A protein surface that mixes exposed aromatic and methionine side chains with flexible, positively charged ones poses a chemical problem: a binder has to cover the greasy parts without stranding a charge away from water. The target here, a methyltransferase type 11 domain-containing protein from Euryarchaeota, presented such a surface. All structures and binding effects below were predicted by a model, and none is an experimental finding.

Target sequence: MDSLIKGLNAPRNSLYREVADAACAKVPVGSVLDIGTGRGVLPLMIAEKNARLKAYGIDISRKAVSASRKSAGKSRLSNPPQFDLGEASSLPYEDEFFDLVVSTFSLHHWPDKAAGLNEIHRVLKPGREAWIYDHWKEVSQEARQQLKRDFGLMAAWFALAHLRMVHSAMTLETARSILEDPSLKFQEKRLETRGIFLLLKFRKAGAGVRQVPRKP

Starting minibinder, 72 residues: SRIEMLIEEVEFMLEYGREDLAEAGGKDERAKSNIRFLERLLRRIQAALAAGQEEKSDDPEINEFGESVDNW

Modelled complex:
């Protein structure tokens, strides 16, 4: 049973590899945060692919953090990831610490999405990005057909079935509403579809962006 | 339970499989074979649930996709 389910997770595993590859290409050296890291698969992939990156993972689940820390402890990596207990709306990191923030399949769970996104803004270095992937409730027929072509019928049916069980998955309309929240501090905000998933991309203003001048 | 969630997930898979087979006019042999396999699997899982069999695991509350199931 478990080996069958593991094989059926090919679409998710393909996304993890894609994100790890993209992160390593975007940030050749520095620090990367994964929010909602679960068992730590993505930070471990990043650290394995690039020894010059320090990966961090954070999760609200004590069991998830314990499991990810055990995995990091068993690794032979020169740069093992750090895993922390916490929530997106109160990140236990310094201002302007990360070169990239990523998150997969977590945003739909956040009770205060704007507060979490503004904490991401706080911990990002100027000019850096956040990449937020999540479930897409109303997956297009085109995306469903491509899923079947890429991964086969069984893995496609499994991914679509799992989506039906994610009751708080976002529509494009809901995701766009999140991006349009006036409290968000990001300079650029984009909504994309990536296969059967949503991608919300954010960029913090660079160091050269003028602040509103103070009165003399 | 974990077994009940698996039953629901297999039932949804069958729904998508039957839709795909219907769109192919009943002529997709790979879809047919996969549907028959899932129907057998579902019967086994349902029998295990009826017999009171459930996996004794102390795994973290993480779903089959490796996501945390706790809300943020």
């Amino acid at each position: 049973m478990d080996s069958l389910i593991k094989g059926l997770n090919a679409p998710r595993n393909s996304l993890y590899r894609e994100v790890a590859d993209a992160a390593c290409a975007k940030v050749p050296v520095g620090s990367v945060l994964d929010i909602g890291t679960g068992r730590g698969v993505l930070p471990l992939m990043i650290a394995e692919k690039n020894a010059r990156l320090k990966a961090y993972g954070i999760d609200i689940s004590r069991k998830a953090v314990s499991a990810s820390r055990k995995s990091a402890g068993k690794s032979r990596l020169s740069n093992p990831p750090q895993f922390d207990l916490g929530e997106a709306s109160s990140l236990p990191y310094e201002d302007e610490f990360f070169d990239l923030v990523v998150s997969t399949f977590s945003l739909h769970h956040w009770p205060d999405k704007a507060a979490g996104l503004n904490e991401i803004h706080r911990v990002l270095k100027p000019g850096r990005e956040a990449w937020i992937y999540d479930h897409w409730k109303e997956v297009s027929q085109e995306a469903r057909q491509q899923l079947k072509r890429d991964f086969g019928l069984m893995a496609a049916w499994f991914a679509l079935a799992h989506l039906r069980m994610v009751h708080s998955a976002m529509t494009l309309e809901t995701a766009r509403s999140i991006l349009e929240d006036p409290s968000l501090k990001f300079q650029e905000k984009r909504l994309e579809t990536r296969g059967i998933f949503l991608l919300l991309k954010f960029r913090k203003a660079g160091a050269g962006v003028r602040q509103v001048p103070r009165k003399p | 339970s974990r077994i009940e969630m698996l039953i629901e997930e297999v039932e949804f898979m069958l729904e998508y499989g039957r839709e795909d087979l219907a769109e192919a006019g009943g002529k997709d042999e790979r879809a047919k074979s996969n549907i028959r396999f899932l129907e057998r699997l579902l019967r086994r899982i349902q029998a295990a649930l009826a017999a009171g069999q459930e996996e004794k695991s102390d795994d973290p509350e993480i779903n089959e996709f490796g996501e945390s199931v706790d809300n943020w």

Each candidate was made by mutating the reference, meaning the best binder so far, and was compared with it. The starting design was the first reference.

The first candidate was E61Q/N63S/W72S. In binder helix 3, E61 had no steady partner and N63 grazed target H162, while the terminal W72 lay against target G36, D59 and I60. The change left predicted affinity about the same and was not kept. In a shifted pose, Q61 hydrogen-bonded to target S61, S63 still grazed target H162, and S72 made no lasting contact. The tryptophan's contacts were apparently dispensable or compensated for.

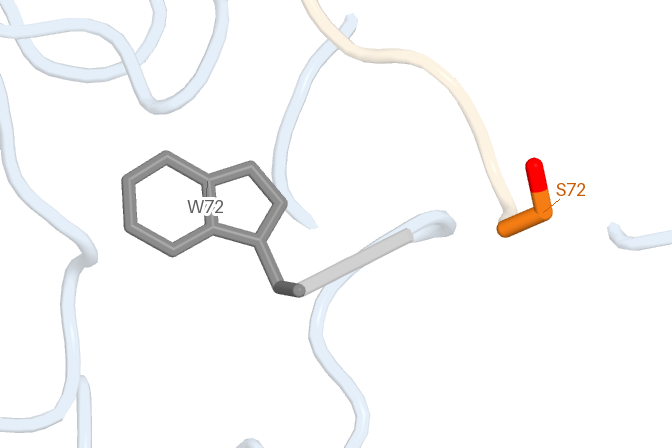
W72S, with the old binder laid onto the new pose and the old side chain gray, the new orange; target residues, otherwise blue, are too distant to appear. These views use one predicted model apiece and draw its polar contacts as dashes; only those that persist from model to model count as bonds in the text.

E9D shortened a helix 1 glutamate that touched target F158, H162 and M165 and hydrogen-bonded to that histidine. Per the model, it probably impaired recognition of the target, and it was dropped. D9 reached only target F158, although binder N71 gained contact with target H109. Since the charge was unchanged, lost reach was the likely cause.

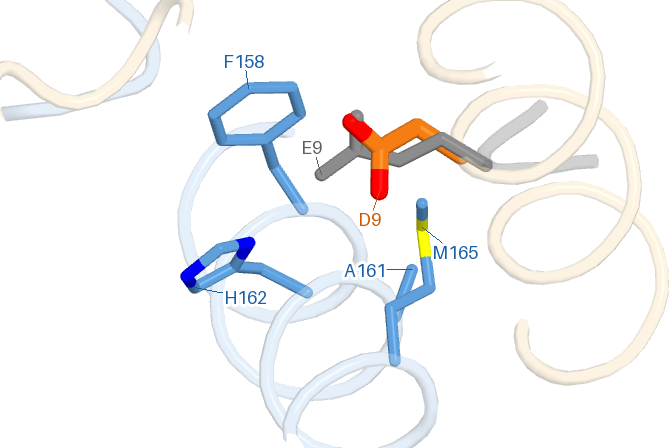
E9D beside target F158, A161, H162 and M165.

N34H replaced a helix 2 asparagine that rested on target M154 and W157. With it, the binder was expected to bind much less tightly, so the reference stood. The pose moved, H34 found no steady partner, and binder F37 left target L4. The larger ring may have been hard to seat in this version of the interface.

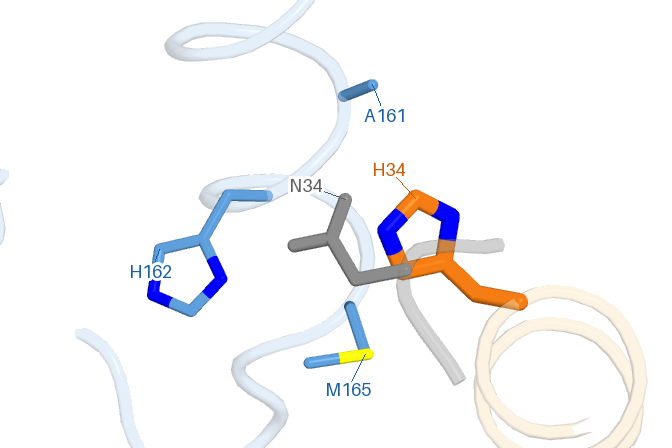
N34H, with the old binder laid onto the new pose, near target A161, H162 and M165.

In I45Q/P60R/F65N, the original I45 of helix 2 touched target M1, while in helix 3 P60 brushed target R39 and F65 leaned on target H162. Computed affinity hardly changed, and the mutations were set aside. Q45 and R60 had no stable contacts, N65 skimmed target F105, and the shifted pose lost the hydrogen bond from binder E9 to target H162. None of the lost interactions seemed essential.

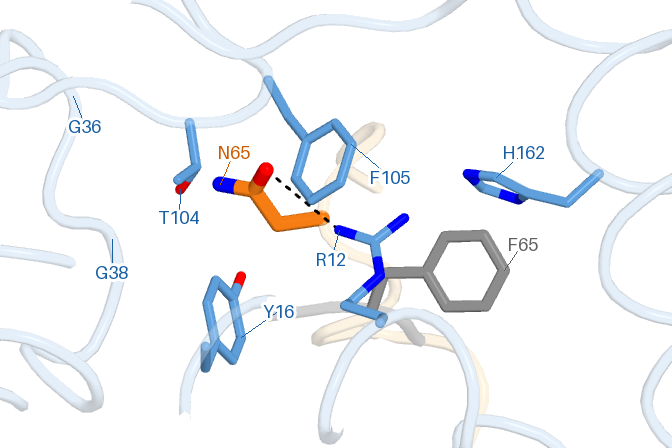
F65N among target residues including R12, F105 and H162.

Y16F/R36A/S68R removed the hydroxyl from a helix 1 tyrosine that lay against target W157, L160 and R164 and hydrogen-bonded to the arginine. Binder R36 had no steady partner, and S68 just reached target S61. The model suggested that recognition probably stayed intact, and the reference was retained. F16 kept the packing and added target A161, A36 stayed off the interface, and R68 brushed target R39. The pose shifted, and binder E9 stopped packing against target H162. The ring seemed able to serve without its hydroxyl.

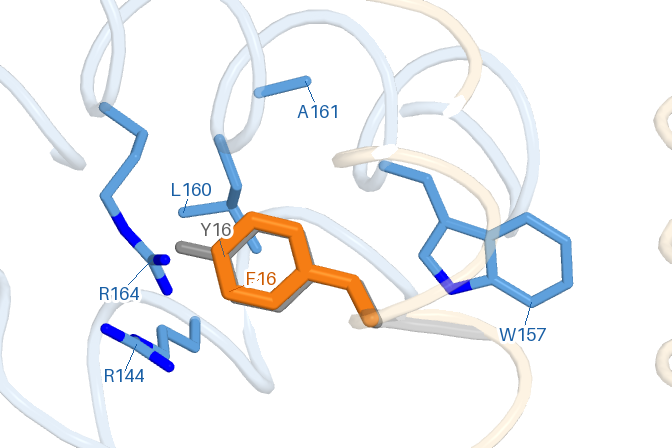
Y16F with target R144, W157, L160, A161 and R164.

F65Y added a hydroxyl to the helix 3 ring that met target H162. The binder was expected to bind about as tightly, and the mutation was not adopted. Y65 settled on target I60 in an altered pose, while binder F37 lost target L4. Helix 3 may have had several comparable placements.

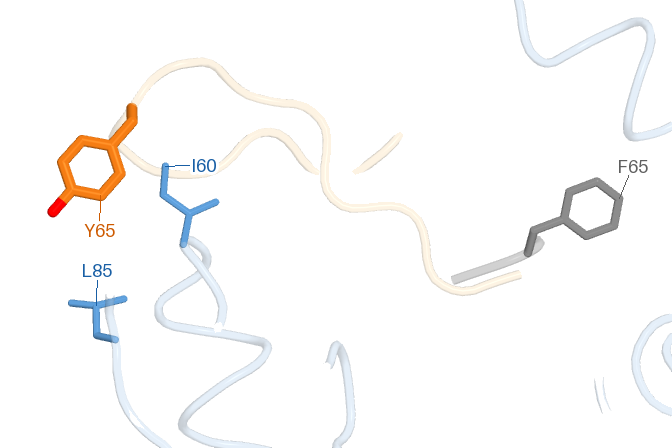
F65Y, with the old binder laid onto the new pose, near target I60 and L85.

F12L/L41D/N71R involved all three binder helices. F12 had covered target A161, R164 and M165, L41 had touched target M1, and N71 had grazed target H109. The change decreased predicted affinity and was discarded. L12 and D41 kept the same partners, R71 had none, and binder E9 lost its packing with target H162. A carboxylate against methionine was a plausible cost, but no mutation was isolated.

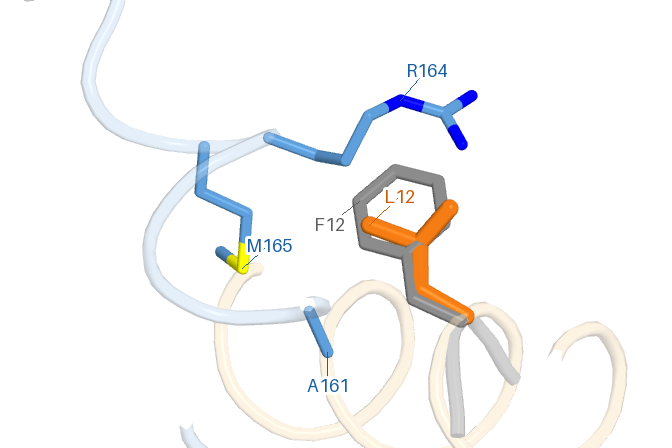
F12L against target A161, R164 and M165.

F12L/Y16F/N34H combined earlier mutations. F12 had contacted target A161, R164 and M165; Y16, target W157, L160 and R164; and N34, target M154 and W157. Per the model, the combination probably enhanced recognition, and it became the reference. L12 held its partners, F16 gave up a hydrogen bond and added target A161, and H34 added target L153. Binder E9 let go of target H162. The histidine that had fared badly alone now sat on the target, perhaps because smaller side chains on helix 1 let the helices settle differently. The gain could be credited only to the set.

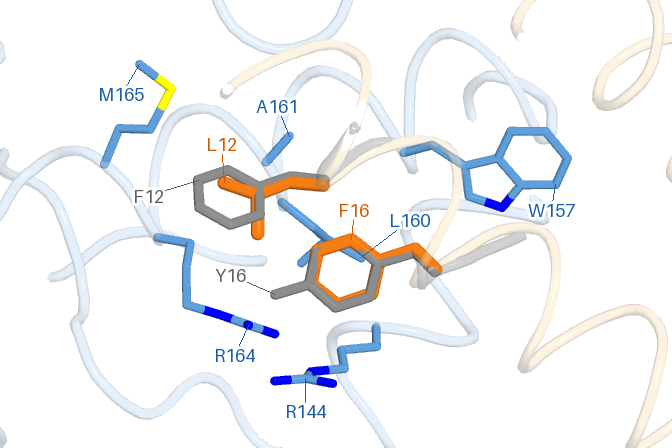
Y16F and F12L with target R144, W157, L160, A161, R164 and M165.

E9Y replaced the glutamate, which by then touched only target F158 and M165. With it, the binder was expected to bind much more tightly, and this candidate became the reference. Y9 packed against target F158, A161, H162 and M165 and hydrogen-bonded to the histidine. Its ring probably suited this largely nonpolar patch better than a carboxylate did, while still offering a polar tip. The pose also shifted: binder F37 and E61 gained target I5, and binder F65 gained target L8, as some helix 3 contacts with target R39 and N9 disappeared.

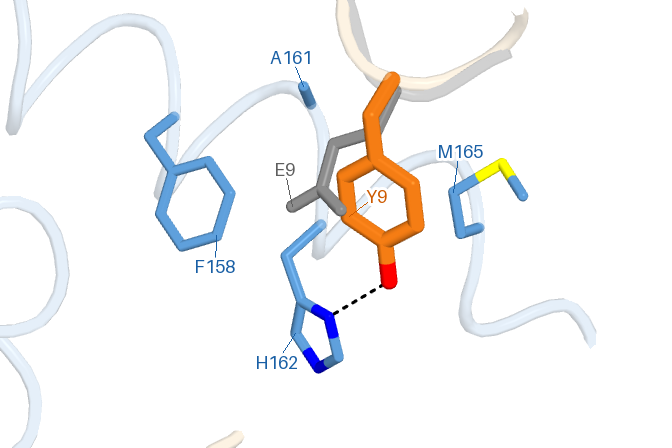
E9Y beside target F158, A161, H162 and M165.

Y9W/E64V/W72E changed that tyrosine, along with E64, which touched target I5, and W72, which now nestled among target R12, F105, H135, F158, A159, H162 and F197. Modelled affinity fell sharply, and the candidate was rejected. W9 kept most of the packing but hydrogen-bonded to the backbone of target F158, V64 stayed on target I5, and E72 had no steady contact. The pose moved, undoing the recent gains at target I5 and L8. Emptying the aromatic pocket was a likely cost, though the bulkier W9 could have contributed.

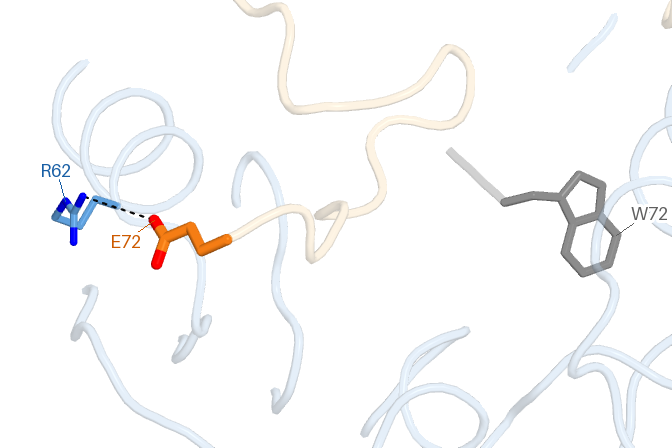
W72E, with the old binder laid onto the new pose, near target R62.

F16L exchanged a ring lying against target R144, W157, L160 and R164 for a branched chain. In the model, recognition probably remained intact, and F16 was retained. L16 traded target R144 for A161, and binder D20 stopped packing against target K148. Nonpolar coverage appeared to matter more here than aromaticity.

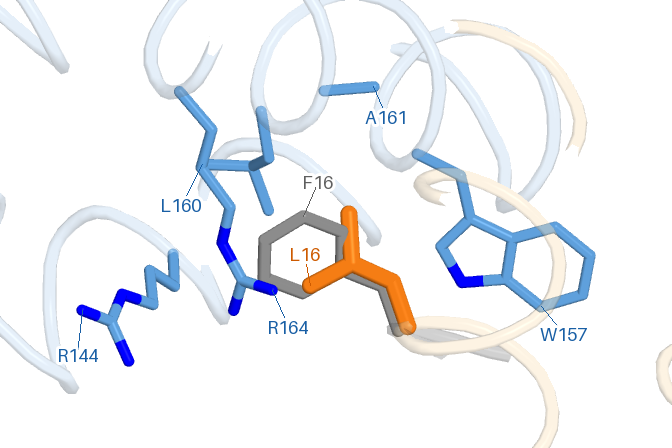
F16L with target R144, W157, L160, A161 and R164.

E19K/E23K/E61K reversed three binder charges. In helix 1, E19 had formed a salt bridge with target R144 and E23 had brushed target Q141; E61 had touched target I5. The binder was expected to bind far less tightly, and the mutations were dropped. The model could not place it reliably, so no new contacts could be read. Repulsion between K19 and target R144 was one possible cause.

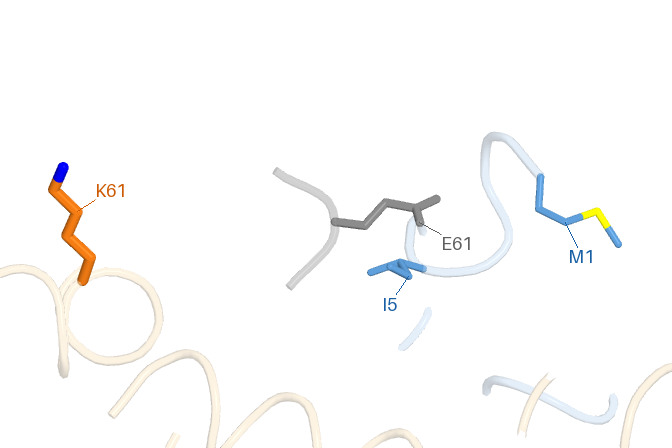
E61K, with the candidate laid onto the reference pose, near target M1 and I5.

M5Y/E61Q/W72T altered a helix 1 methionine that grazed target M165, the glutamate on target I5, and the pocketed tryptophan. The change greatly decreased predicted affinity and was not kept. Y5 rested on target M165, but Q61 and T72 had no steady partners. Binder F37 lost target I5, and binder S68 lost target L8 and N9. This again suggested, without isolating it, that W72 had become an anchor.

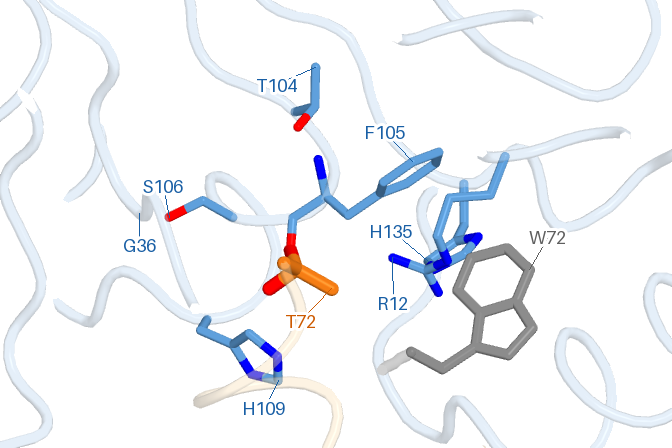
W72T, with the old binder laid onto the new pose, near target residues including R12, F105 and H135.

M5F/F16W/H34W enlarged three side chains. M5 had skimmed target M165, F16 had covered target R144, W157, L160 and R164, and H34 had met target L4, L153, M154 and W157. Per the model, recognition was probably unchanged, and the reference stayed. F5 made firmer contact with target M165, and both tryptophans kept their predecessors' partners. These positions seemed to tolerate bulk without profiting from it.

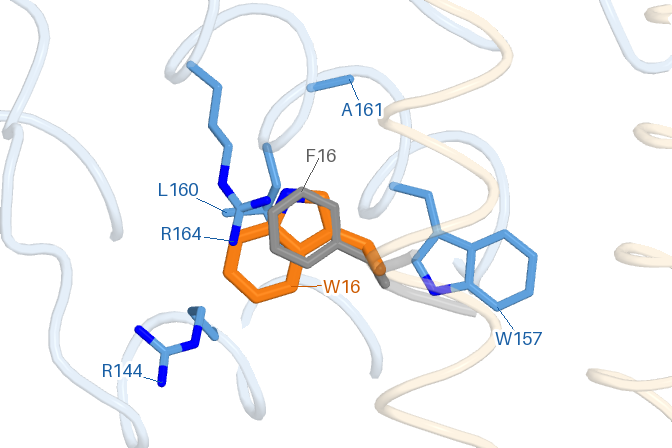
F16W with target R144, W157, L160, A161 and R164.

In M13F/L38V/E64K, the original M13 of helix 1 touched target M154, W157 and F158, L38 of helix 2 touched target M154 and W157, and E64 touched target I5. The binder was expected to bind less tightly, so the set was discarded. F13 added target L8, V38 lost target W157, and K64 stayed on target I5. Binder D20 gained packing with target W157, while Y9 lost target F158. Crowding by the rigid ring or a gap left by valine might have been responsible, and the charge reversal could not be excluded.

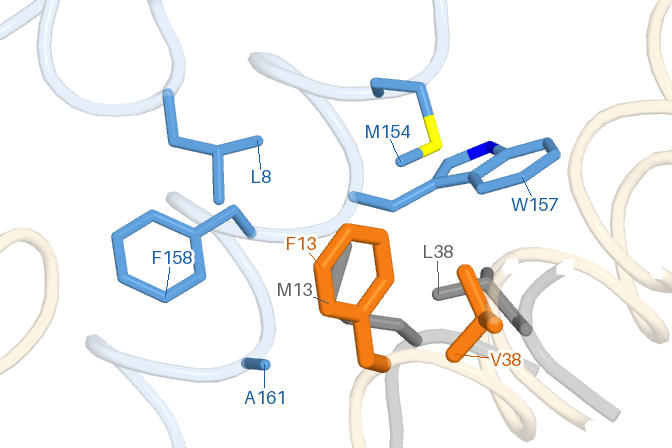
M13F and L38V with target L8, M154, W157, F158 and A161.

The best design overall carried E9Y/F12L/Y16F/N34H. It was predicted to bind far better than the start, with a confidently modelled interface.

Final sequence: SRIEMLIEYVELMLEFGREDLAEAGGKDERAKSHIRFLERLLRRIQAALAAGQEEKSDDPEINEFGESVDNW

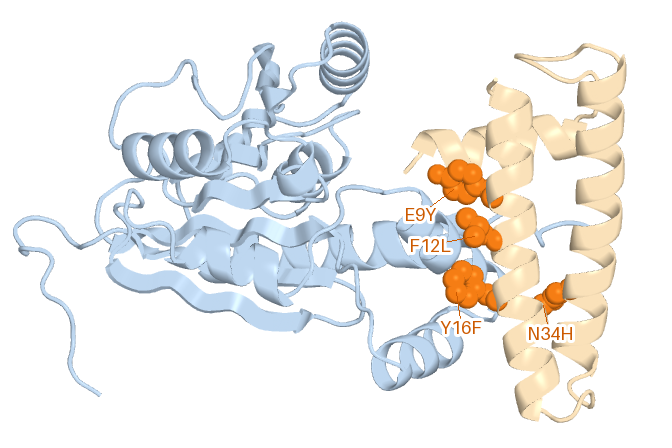
The final complex, with the target pale blue, the binder pale orange and the mutated side chains as orange spheres.

The predictions favored nonpolar coverage of the target helix from L153 to M165. The clearest preference was for tyrosine at binder position 9, packing there while hydrogen-bonding to target H162. Binder L12, F16 and H34 helped as a group, and position 16 accepted varied hydrophobic side chains. Binder M13 and L38 covered target M154 and W157.

On evidence from combined mutations, the predictions also favored keeping binder W72 in the pocket around target F105, F158 and F197, and keeping acidic side chains along the basic rim, where binder E15, E19 and D20 paired with target R164, R144 and K148, respectively. They argued against a short acid at binder position 9, H34 without its helix 1 companions, small polar or charged replacements for the seated W72, and reversing the charges at 19, 23 and 61 together.